Fitting a minibinder to a Bythopirellula protein

How can a small helical protein cover oily side chains that lie among charges and polar backbone? That is the problem at this site on a carboxypeptidase regulatory-like domain-containing protein from Bythopirellula, where a short helix, strands and loops mix all three. Every structure and binding effect here is a model's prediction, and none is an experimental finding.

The target sequence is: MWVATLAGCSKQAEKTAVSGVVSLDGEPVEDGQVSFEPVQGESGKMEFGIIVDGTYSIPAEFGLVPGEYLVRITGNRATGKKAKPDAFTEASQGASLDIMEQYIPPQFNTGSSLKVQIDPVEYLQQDFELISE

The starting binder, with three helices and 69 residues, is: SEEMKEELKSFMRNFLFFLERVGNPKVDRTIRKIIQVIPLIEKLDEEQVEKLSEAFEEMKEEVIEELNQ

Folding the sequences together gives this model.
């Protein structure tokens, strides 16, 4: 029996909005990125969320087609040095000139084997509590 | 105006995905710039979005030329 009673026939269920917290060894990742790459054979496309103050949010408009994804996570922290302005950062009207360094271990980005299943729901909380060991 | 912002975000996101897959340290700084700028787009007016779009295209061309060396 097909049952549409819960959603009132929501067509937006084709993509899942995803949000969550990201930490490394118990510390929030305050600046970074989480990317979701569909594994081979899936119909979705790569999407990403920008990490701000330990959380990321991918709204339904840019949401994930349900399926299995390879996840890559990068994080940035200030080195204490400043970059020179350029046309791109000046045009942004607020970009920080802090020189940042990526500090998330490579097993969570360039060498990632993190895989997640994105369920066919309207909203999914997907947290990443990374351990550097 | 909102359409322009969303279109620009899409172009930047696509280039960001390309750069992340290149795996070359030369693009790391560019990746960080793009990540930082995307959330700022919401606060820009139409003229500022156009100027940012032009600057983005110039940066994209420069990065691609550098990678082809």
């Amino acid at each position: 029996m097909w049952v549409a009673t819960l959603a009132g026939c929501s067509k937006q269920a084709e993509k899942t909005a995803v949000s969550g917290v990201v930490s490394l060894d118990g510390e929030p990742v305050e600046d970074g990125q989480v990317s979701f790459e569909p594994v081979q054979g899936e119909s979705g496309k790569m999407e990403f969320g920008i990490i701000v103050d330990g959380t990321y949010s991918i709204p339904a408009e840019f949401g994930l087609v349900p399926g299995e994804y390879l996840v890559r996570i990068t994080g940035n922290r200030a080195t204490g040095k400043k970059a020179k302005p350029d046309a791109f950062t000046e045009a942004s009207q607020g970009a920080s000139l802090d020189i940042m360094e990526q500090y998330i271990p490579p097993q969570f980005n360039t060498g990632s084997s993190l895989k997640v299943q994105i369920d066919p729901v309207e909203y999914l909380q997907q947290d990443f509590e990374l351990i550097s060991e | 105006s909102e359409e322009m912002k969303e279109e620009l975000k899409s172009f930047m996101r696509n280039f960001l995905f390309f750069l992340e897959r290149v795996g070359n340290p030369k693009v790391d700084r560019t990746i960080r710039k793009i990540i930082q700028v995307i959330p700022l787009i919401e606060k820009l007016d139409e003229e500022q979005v156009e100027k940012l779009s032009e600057a983005f295209e110039e940066m994209k061309e420069e990065v691609i030329e550098e990678l082809n060396q």

Each mutant is made from the working design, the best so far, and compared with it. The changes are all in the binder.

Is lysine tolerated in place of Ala55, which rests against the target's Ala87 from the third helix? Yes, predicted affinity is about unchanged. Lysine touches Ala87 and also the target's Ala91, with no evident benefit, so alanine stays.

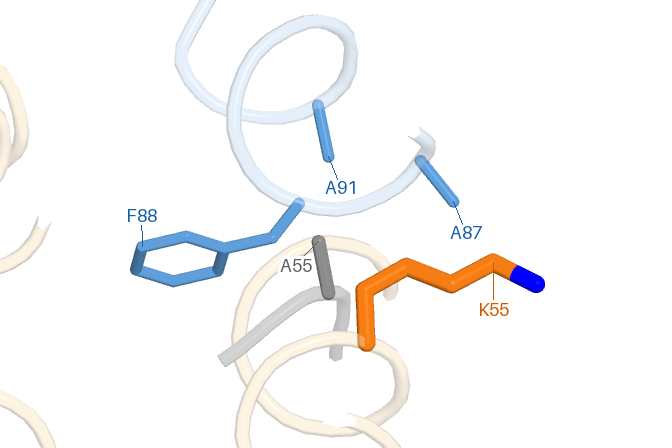
Lysine in place of Ala55 near the target's Ala87, Phe88 and Ala91, with the old side chain gray, the new one orange and target residues blue. The close-ups each come from a single predicted structure, whose polar contacts are dashed; the text counts only contacts that most of the models share.

What verdict goes to tyrosine in place of Lys33, a second-helix residue that forms a salt bridge with the target's Asp86 and lies against its Phe88 and Thr89? Unfavourable; predicted binding goes down. The mutant cannot be placed reliably, but losing the positive charge is a plausible cause.

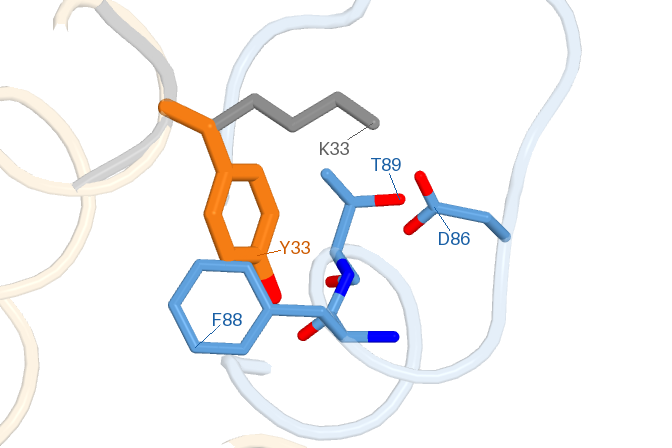
Tyrosine in place of Lys33, overlaid on the earlier design's pose, beside the target's Asp86, Phe88 and Thr89.

Which way does affinity move with valine in place of Arg13, which reaches from the first helix to pair with the target's Glu47 and lean on its Phe48? Downward, in the prediction. The binding arrangement becomes uncertain. Valine is short and suits helices poorly, and either trait could matter.

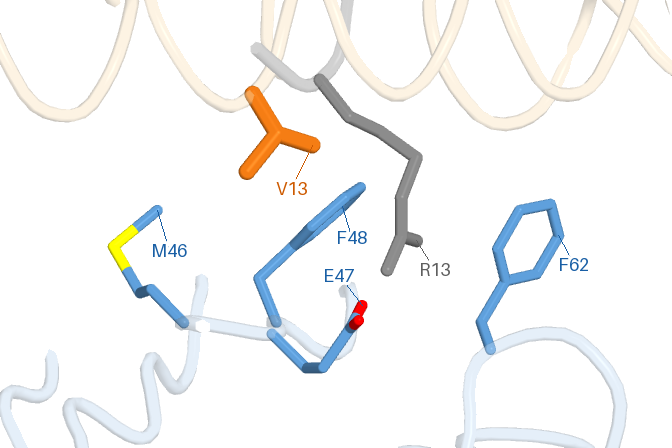
Valine in place of Arg13, with the target's Glu47, Phe48 and Phe62.

Does phenylalanine in place of Ala55, the neighbour of the target's Ala87, improve binding? No, predicted binding is far worse, and no dependable pose emerges. Since flexible lysine fits here, a rigid ring probably crowds the target's helix.

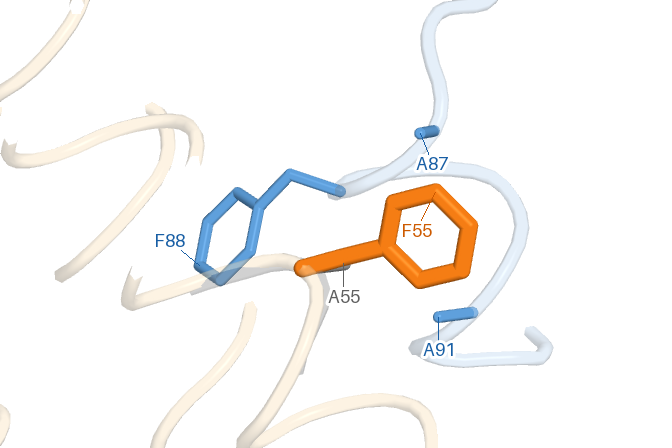
Phenylalanine in place of Ala55, overlaid on the earlier design's pose, near the target's Ala87, Phe88 and Ala91.

Is methionine tolerated in place of Arg13, the partner of the target's Glu47 and Phe48? Yes, computed affinity holds about level. The salt bridge goes, but contact with Phe48 survives. Set beside valine, this suggests that a long side chain matters more than its charge. Arginine is kept.

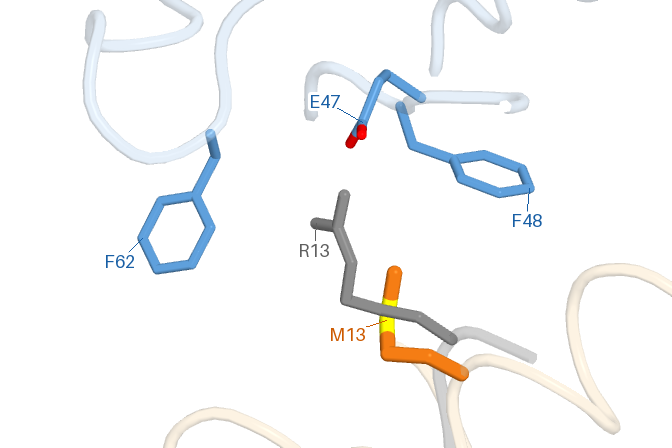
Methionine in place of Arg13, with the target's Glu47, Phe48 and Phe62.

What is the verdict on phenylalanine in place of Glu20, tyrosine in place of Ile34 and arginine in place of Val37 together? Glu20 hydrogen-bonds to the target's Gln33, while Ile34 and Val37 flank its Phe88, with Val37 also meeting Ser92. The verdict is strongly unfavourable; predicted binding falls a long way. The pose is unclear. Bulk and charge around Phe88 may be responsible, as may the lost hydrogen bond.

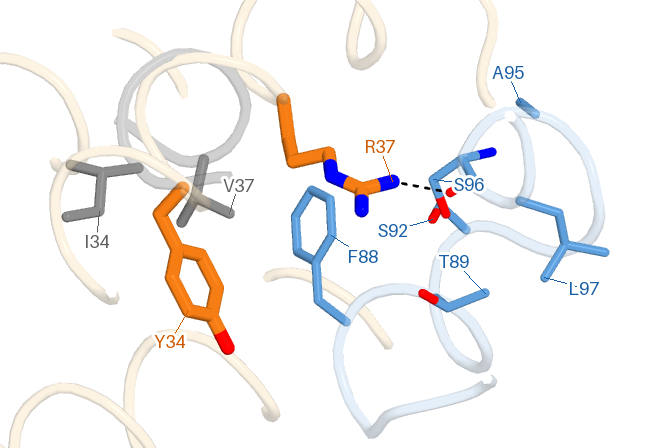
Arginine in place of Val37 and tyrosine in place of Ile34, near the target's Phe88, Thr89 and Ser92.

Where does affinity go with threonine in place of Glu6, leucine in place of Phe17 and methionine in place of Leu44? Glu6 sits near the target's similarly charged Glu61, Phe17 covers its Met46 and Phe48, and Leu44, in a binder loop, touches its Gln93. Predicted affinity moves sharply upward, and this becomes the working design.

Thr6 only grazes the target's Glu61 and Phe62, Leu17 keeps the old ring's partners, and Met44 shifts to Ser92. The binder's Lys9 now meets Phe62, its Pro39 meets Ile50 and its Gln48 hydrogen-bonds to Gln93, though its Ile34 slips off Phe88. Relief of charge repulsion and easier packing could both help, but no single change can be credited.

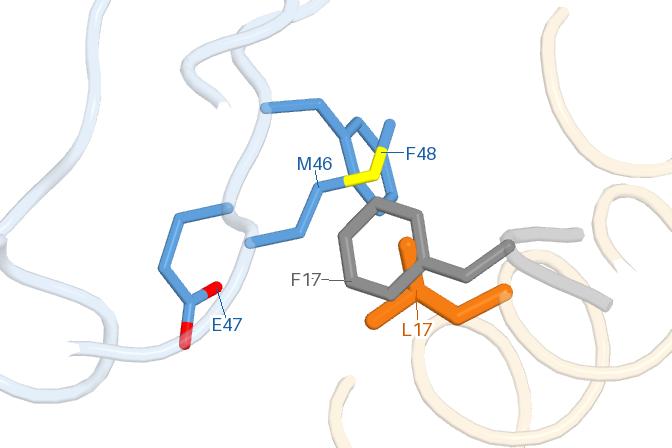
Leucine in place of Phe17, with the target's Met46, Glu47 and Phe48.

Does binding improve with methionine in place of Arg32, tryptophan in place of Leu40 and phenylalanine in place of Leu52? Arg32 pairs with the target's Asp31 and touches its Asn76 and Met100, Leu40 lies on its Gly94 and Ala95, and Leu52 meets its Phe88, Ala91 and Ser92. No, modelled binding is much weaker.

Met32 gives up the salt bridge and extends to the target's Glu101 and Gln102, Trp40 moves to Ser92 and Gln93, and Phe52 loses Ser92. The binder's Lys51 gains a salt bridge to Glu90, but its Met12 leaves Phe88 and its Gln36 switches its backbone bond from Ser96 to Ala95. The large rings may disturb the fit, though the changes cannot be separated.

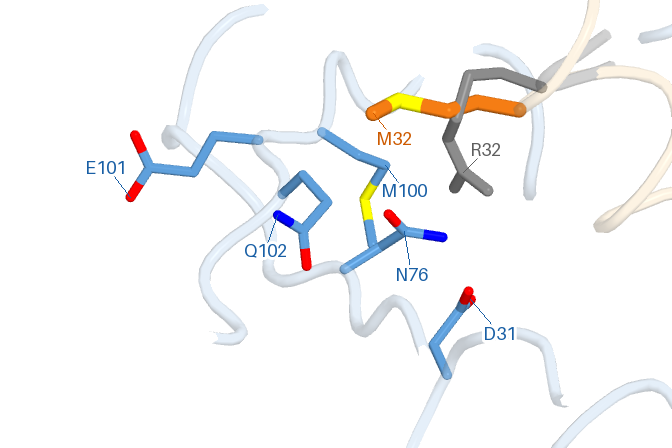
Methionine in place of Arg32, with the target's Asp31, Asn76 and Met100.

Is leucine tolerated in place of Lys33, which contacts the target's Asp86, Phe88 and Thr89? No, predicted affinity is lost. Leucine still touches Phe88 and Thr89, which points to the missing salt bridge with Asp86.

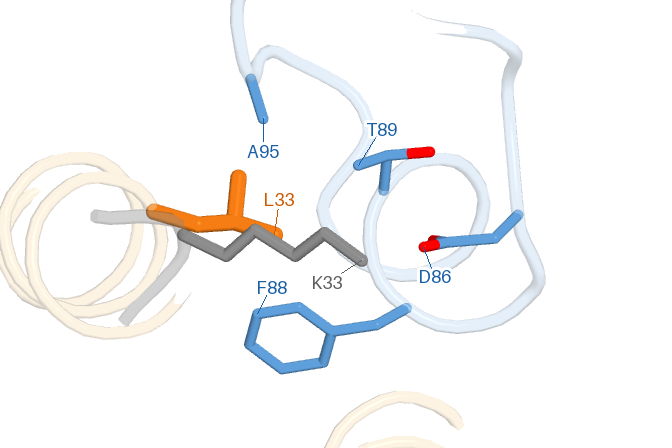
Leucine in place of Lys33, beside the target's Asp86, Phe88 and Thr89.

What verdict does methionine earn in place of that same Lys33, with its bridge to the target's Asp86? Unfavourable; computed binding drops. Methionine resembles lysine in shape and retains the target's Phe88 and Thr89. With tyrosine and leucine also faring worse, charge is very likely what counts.

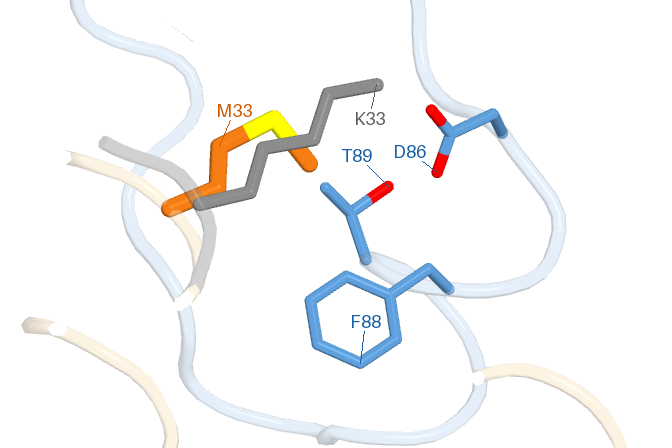
Methionine in place of Lys33, beside the target's Asp86, Phe88 and Thr89.

Which way does affinity move with phenylalanine in place of Glu58, a third-helix residue that just brushes the target's Ala87? In the model it stays put. The ring finds no lasting partner, and the change is dropped.

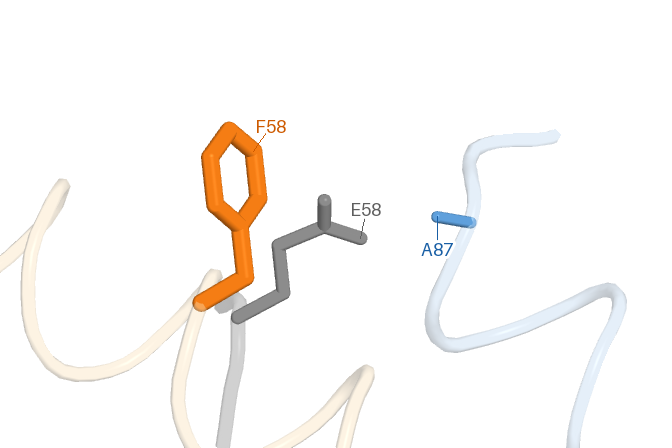
Phenylalanine in place of Glu58, near the target's Ala87.

Does glutamate in place of Met4, early in the first helix and clear of the target, strengthen binding? No, predicted binding stays about the same. Glutamate is also out of contact, so methionine remains.

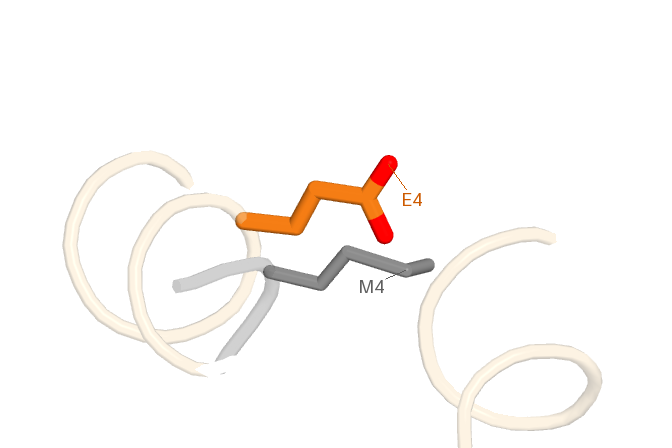
Glutamate in place of Met4, with no target residue close enough to draw.

Are leucine in place of Arg13, arginine in place of Gln36 and methionine in place of Leu40 tolerated together? Arg13 now engages the target's Glu47, Phe62 and Phe48, including the latter's backbone. Gln36 bonds to the backbone of the target's Ser96, and Leu40 covers its Gly94 and Ala95. No, predicted affinity declines.

Leu13 touches the target's Phe48, Ile50 and Phe62 but makes no polar bonds. Arg36 forms salt bridges with Asp31 and Asp98 and bonds to the Ala95 backbone, while Met40 keeps only Ala95. The binder's Lys9 and Ser10 leave Phe62. The new bridges apparently cannot offset the losses, whichever change is responsible.

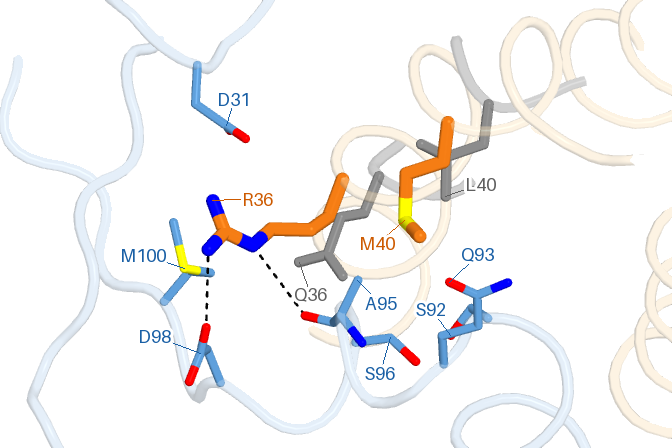
Arginine in place of Gln36 and methionine in place of Leu40, near the target's Asp31, Ala95, Ser96 and Asp98.

What is the verdict on isoleucine in place of Glu58, at the fringe of the target's Ala87? Neutral; predicted binding is flat. Like phenylalanine, isoleucine makes no stable contact, so the position seems too peripheral to matter. Glutamate stays.

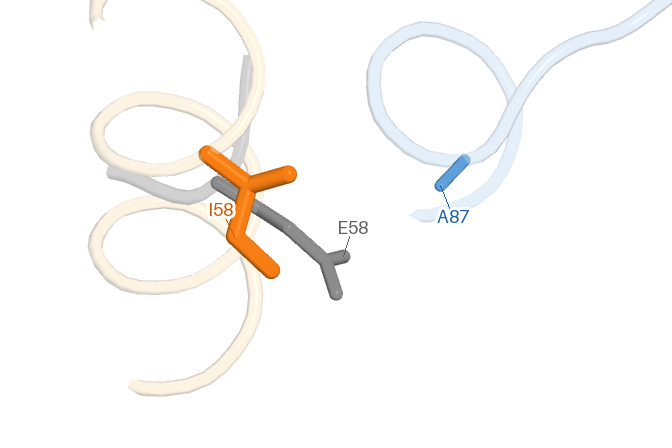
Isoleucine in place of Glu58, near the target's Ala87.

Where does affinity go with valine in place of Ile35, which sits against the target's Ile50? Essentially nowhere, by the prediction. Valine still reaches Ile50, so the extra carbon looks dispensable, but the working design is unchanged.

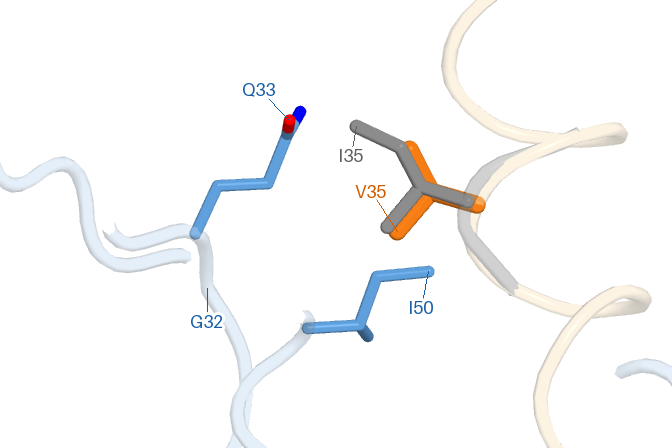
Valine in place of Ile35, with the target's Gly32, Gln33 and Ile50.

Does histidine in place of Met44, the loop residue resting on the target's Ser92, make a better binder? Yes, predicted binding goes up, and the change is carried forward. Histidine hydrogen-bonds to the Ser92 backbone, probably satisfying a polar group at the end of the target's helix that methionine could only lie beside.

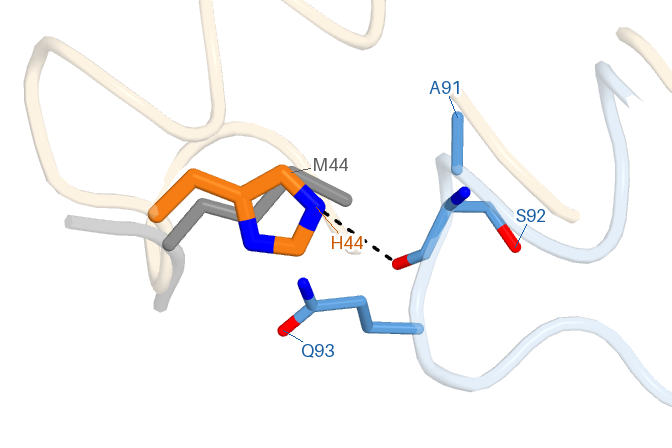
Histidine in place of Met44, with the target's Ala91, Ser92 and Gln93.

Is glutamate tolerated in place of Gln48, which hydrogen-bonds from the third helix to the target's Gln93? Yes, with computed affinity about the same. Glutamate stays against Gln93 without the bond, suggesting that the bond adds little. Glutamine is retained.

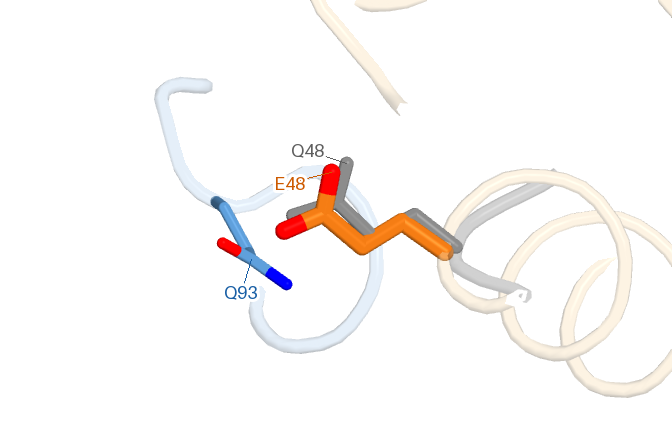
Glutamate in place of Gln48, beside the target's Gln93.

What verdict goes to valine in place of Leu40, which spans the target's Gly94 and Ala95? Unfavourable; modelled binding weakens. Valine reaches only Gly94, and the binder's Gln36 loses its bond to the target's Ser96 backbone. Leucine's length and shape may help seat this loop.

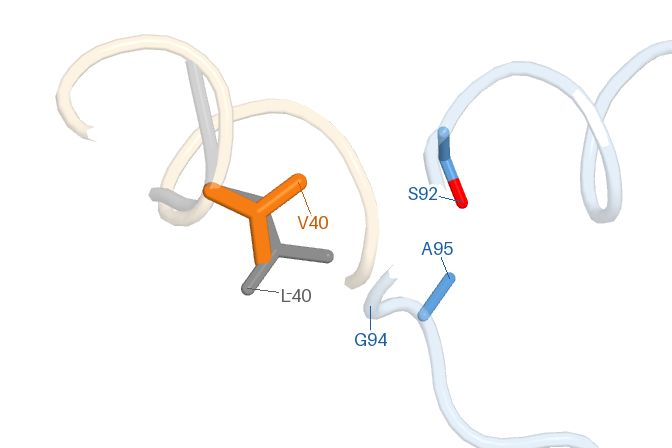
Valine in place of Leu40, near the target's Ser92, Gly94 and Ala95.

Which way does affinity move with glutamine in place of Arg32, which at this point hydrogen-bonds to the target's Asn76 and touches its Met100? Upward, in the prediction, and the working design takes the change. Glutamine stays against Met100 and bonds to its backbone. That bond may explain the gain, even as the binder's Ile35 loses the target's Gln33 and its Leu40 loses Ala95.

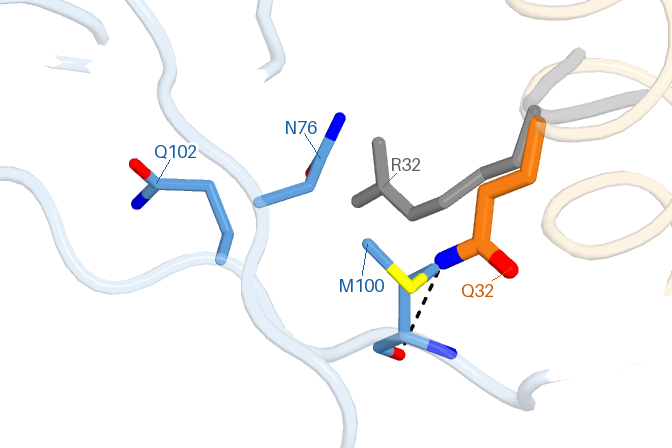
Glutamine in place of Arg32, with the target's Asn76, Met100 and Gln102.

This mutant is the best overall, predicted to bind far better than the start through a confidently modelled interface. It carries Thr6, Leu17, Gln32 and His44.

Its sequence is: SEEMKTELKSFMRNFLLFLERVGNPKVDRTIQKIIQVIPLIEKHDEEQVEKLSEAFEEMKEEVIEELNQ

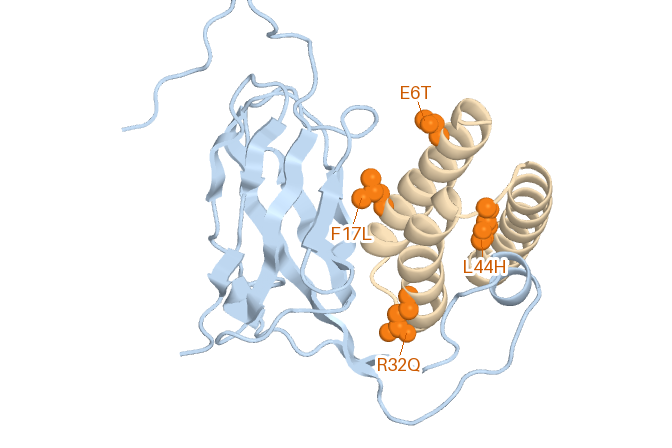
The final complex, with the target pale blue, the binder pale orange and side chains that differ from the start as orange spheres.

What does this target want from a binder? The predictions favor hydrophobic cover for its two central rings. Binder positions 12, 34, 37, 52, 55, 56 and 59 surround the target's Phe88, while 13, 16 and 17 cover its Phe48. Position 13 appears to need a long side chain, 35 accepts isoleucine or valine against the target's Ile50, and 40 prefers leucine.

Among polar contacts, the predictions favor lysine at 33 facing the target's Asp86, and histidine at 44 and glutamine at 32 bonding to its backbone. Gln36 and Glu20 also make hydrogen bonds, though neither is tested alone, and Thr6 and Leu17 are supported only as part of a group. Positions 4, 48 and 58 seem indifferent to the changes tried. The things to avoid are an uncharged residue at 33, valine at 13 or 40, and a bulky ring at 55, with caution about added bulk elsewhere along the target's Phe88 helix.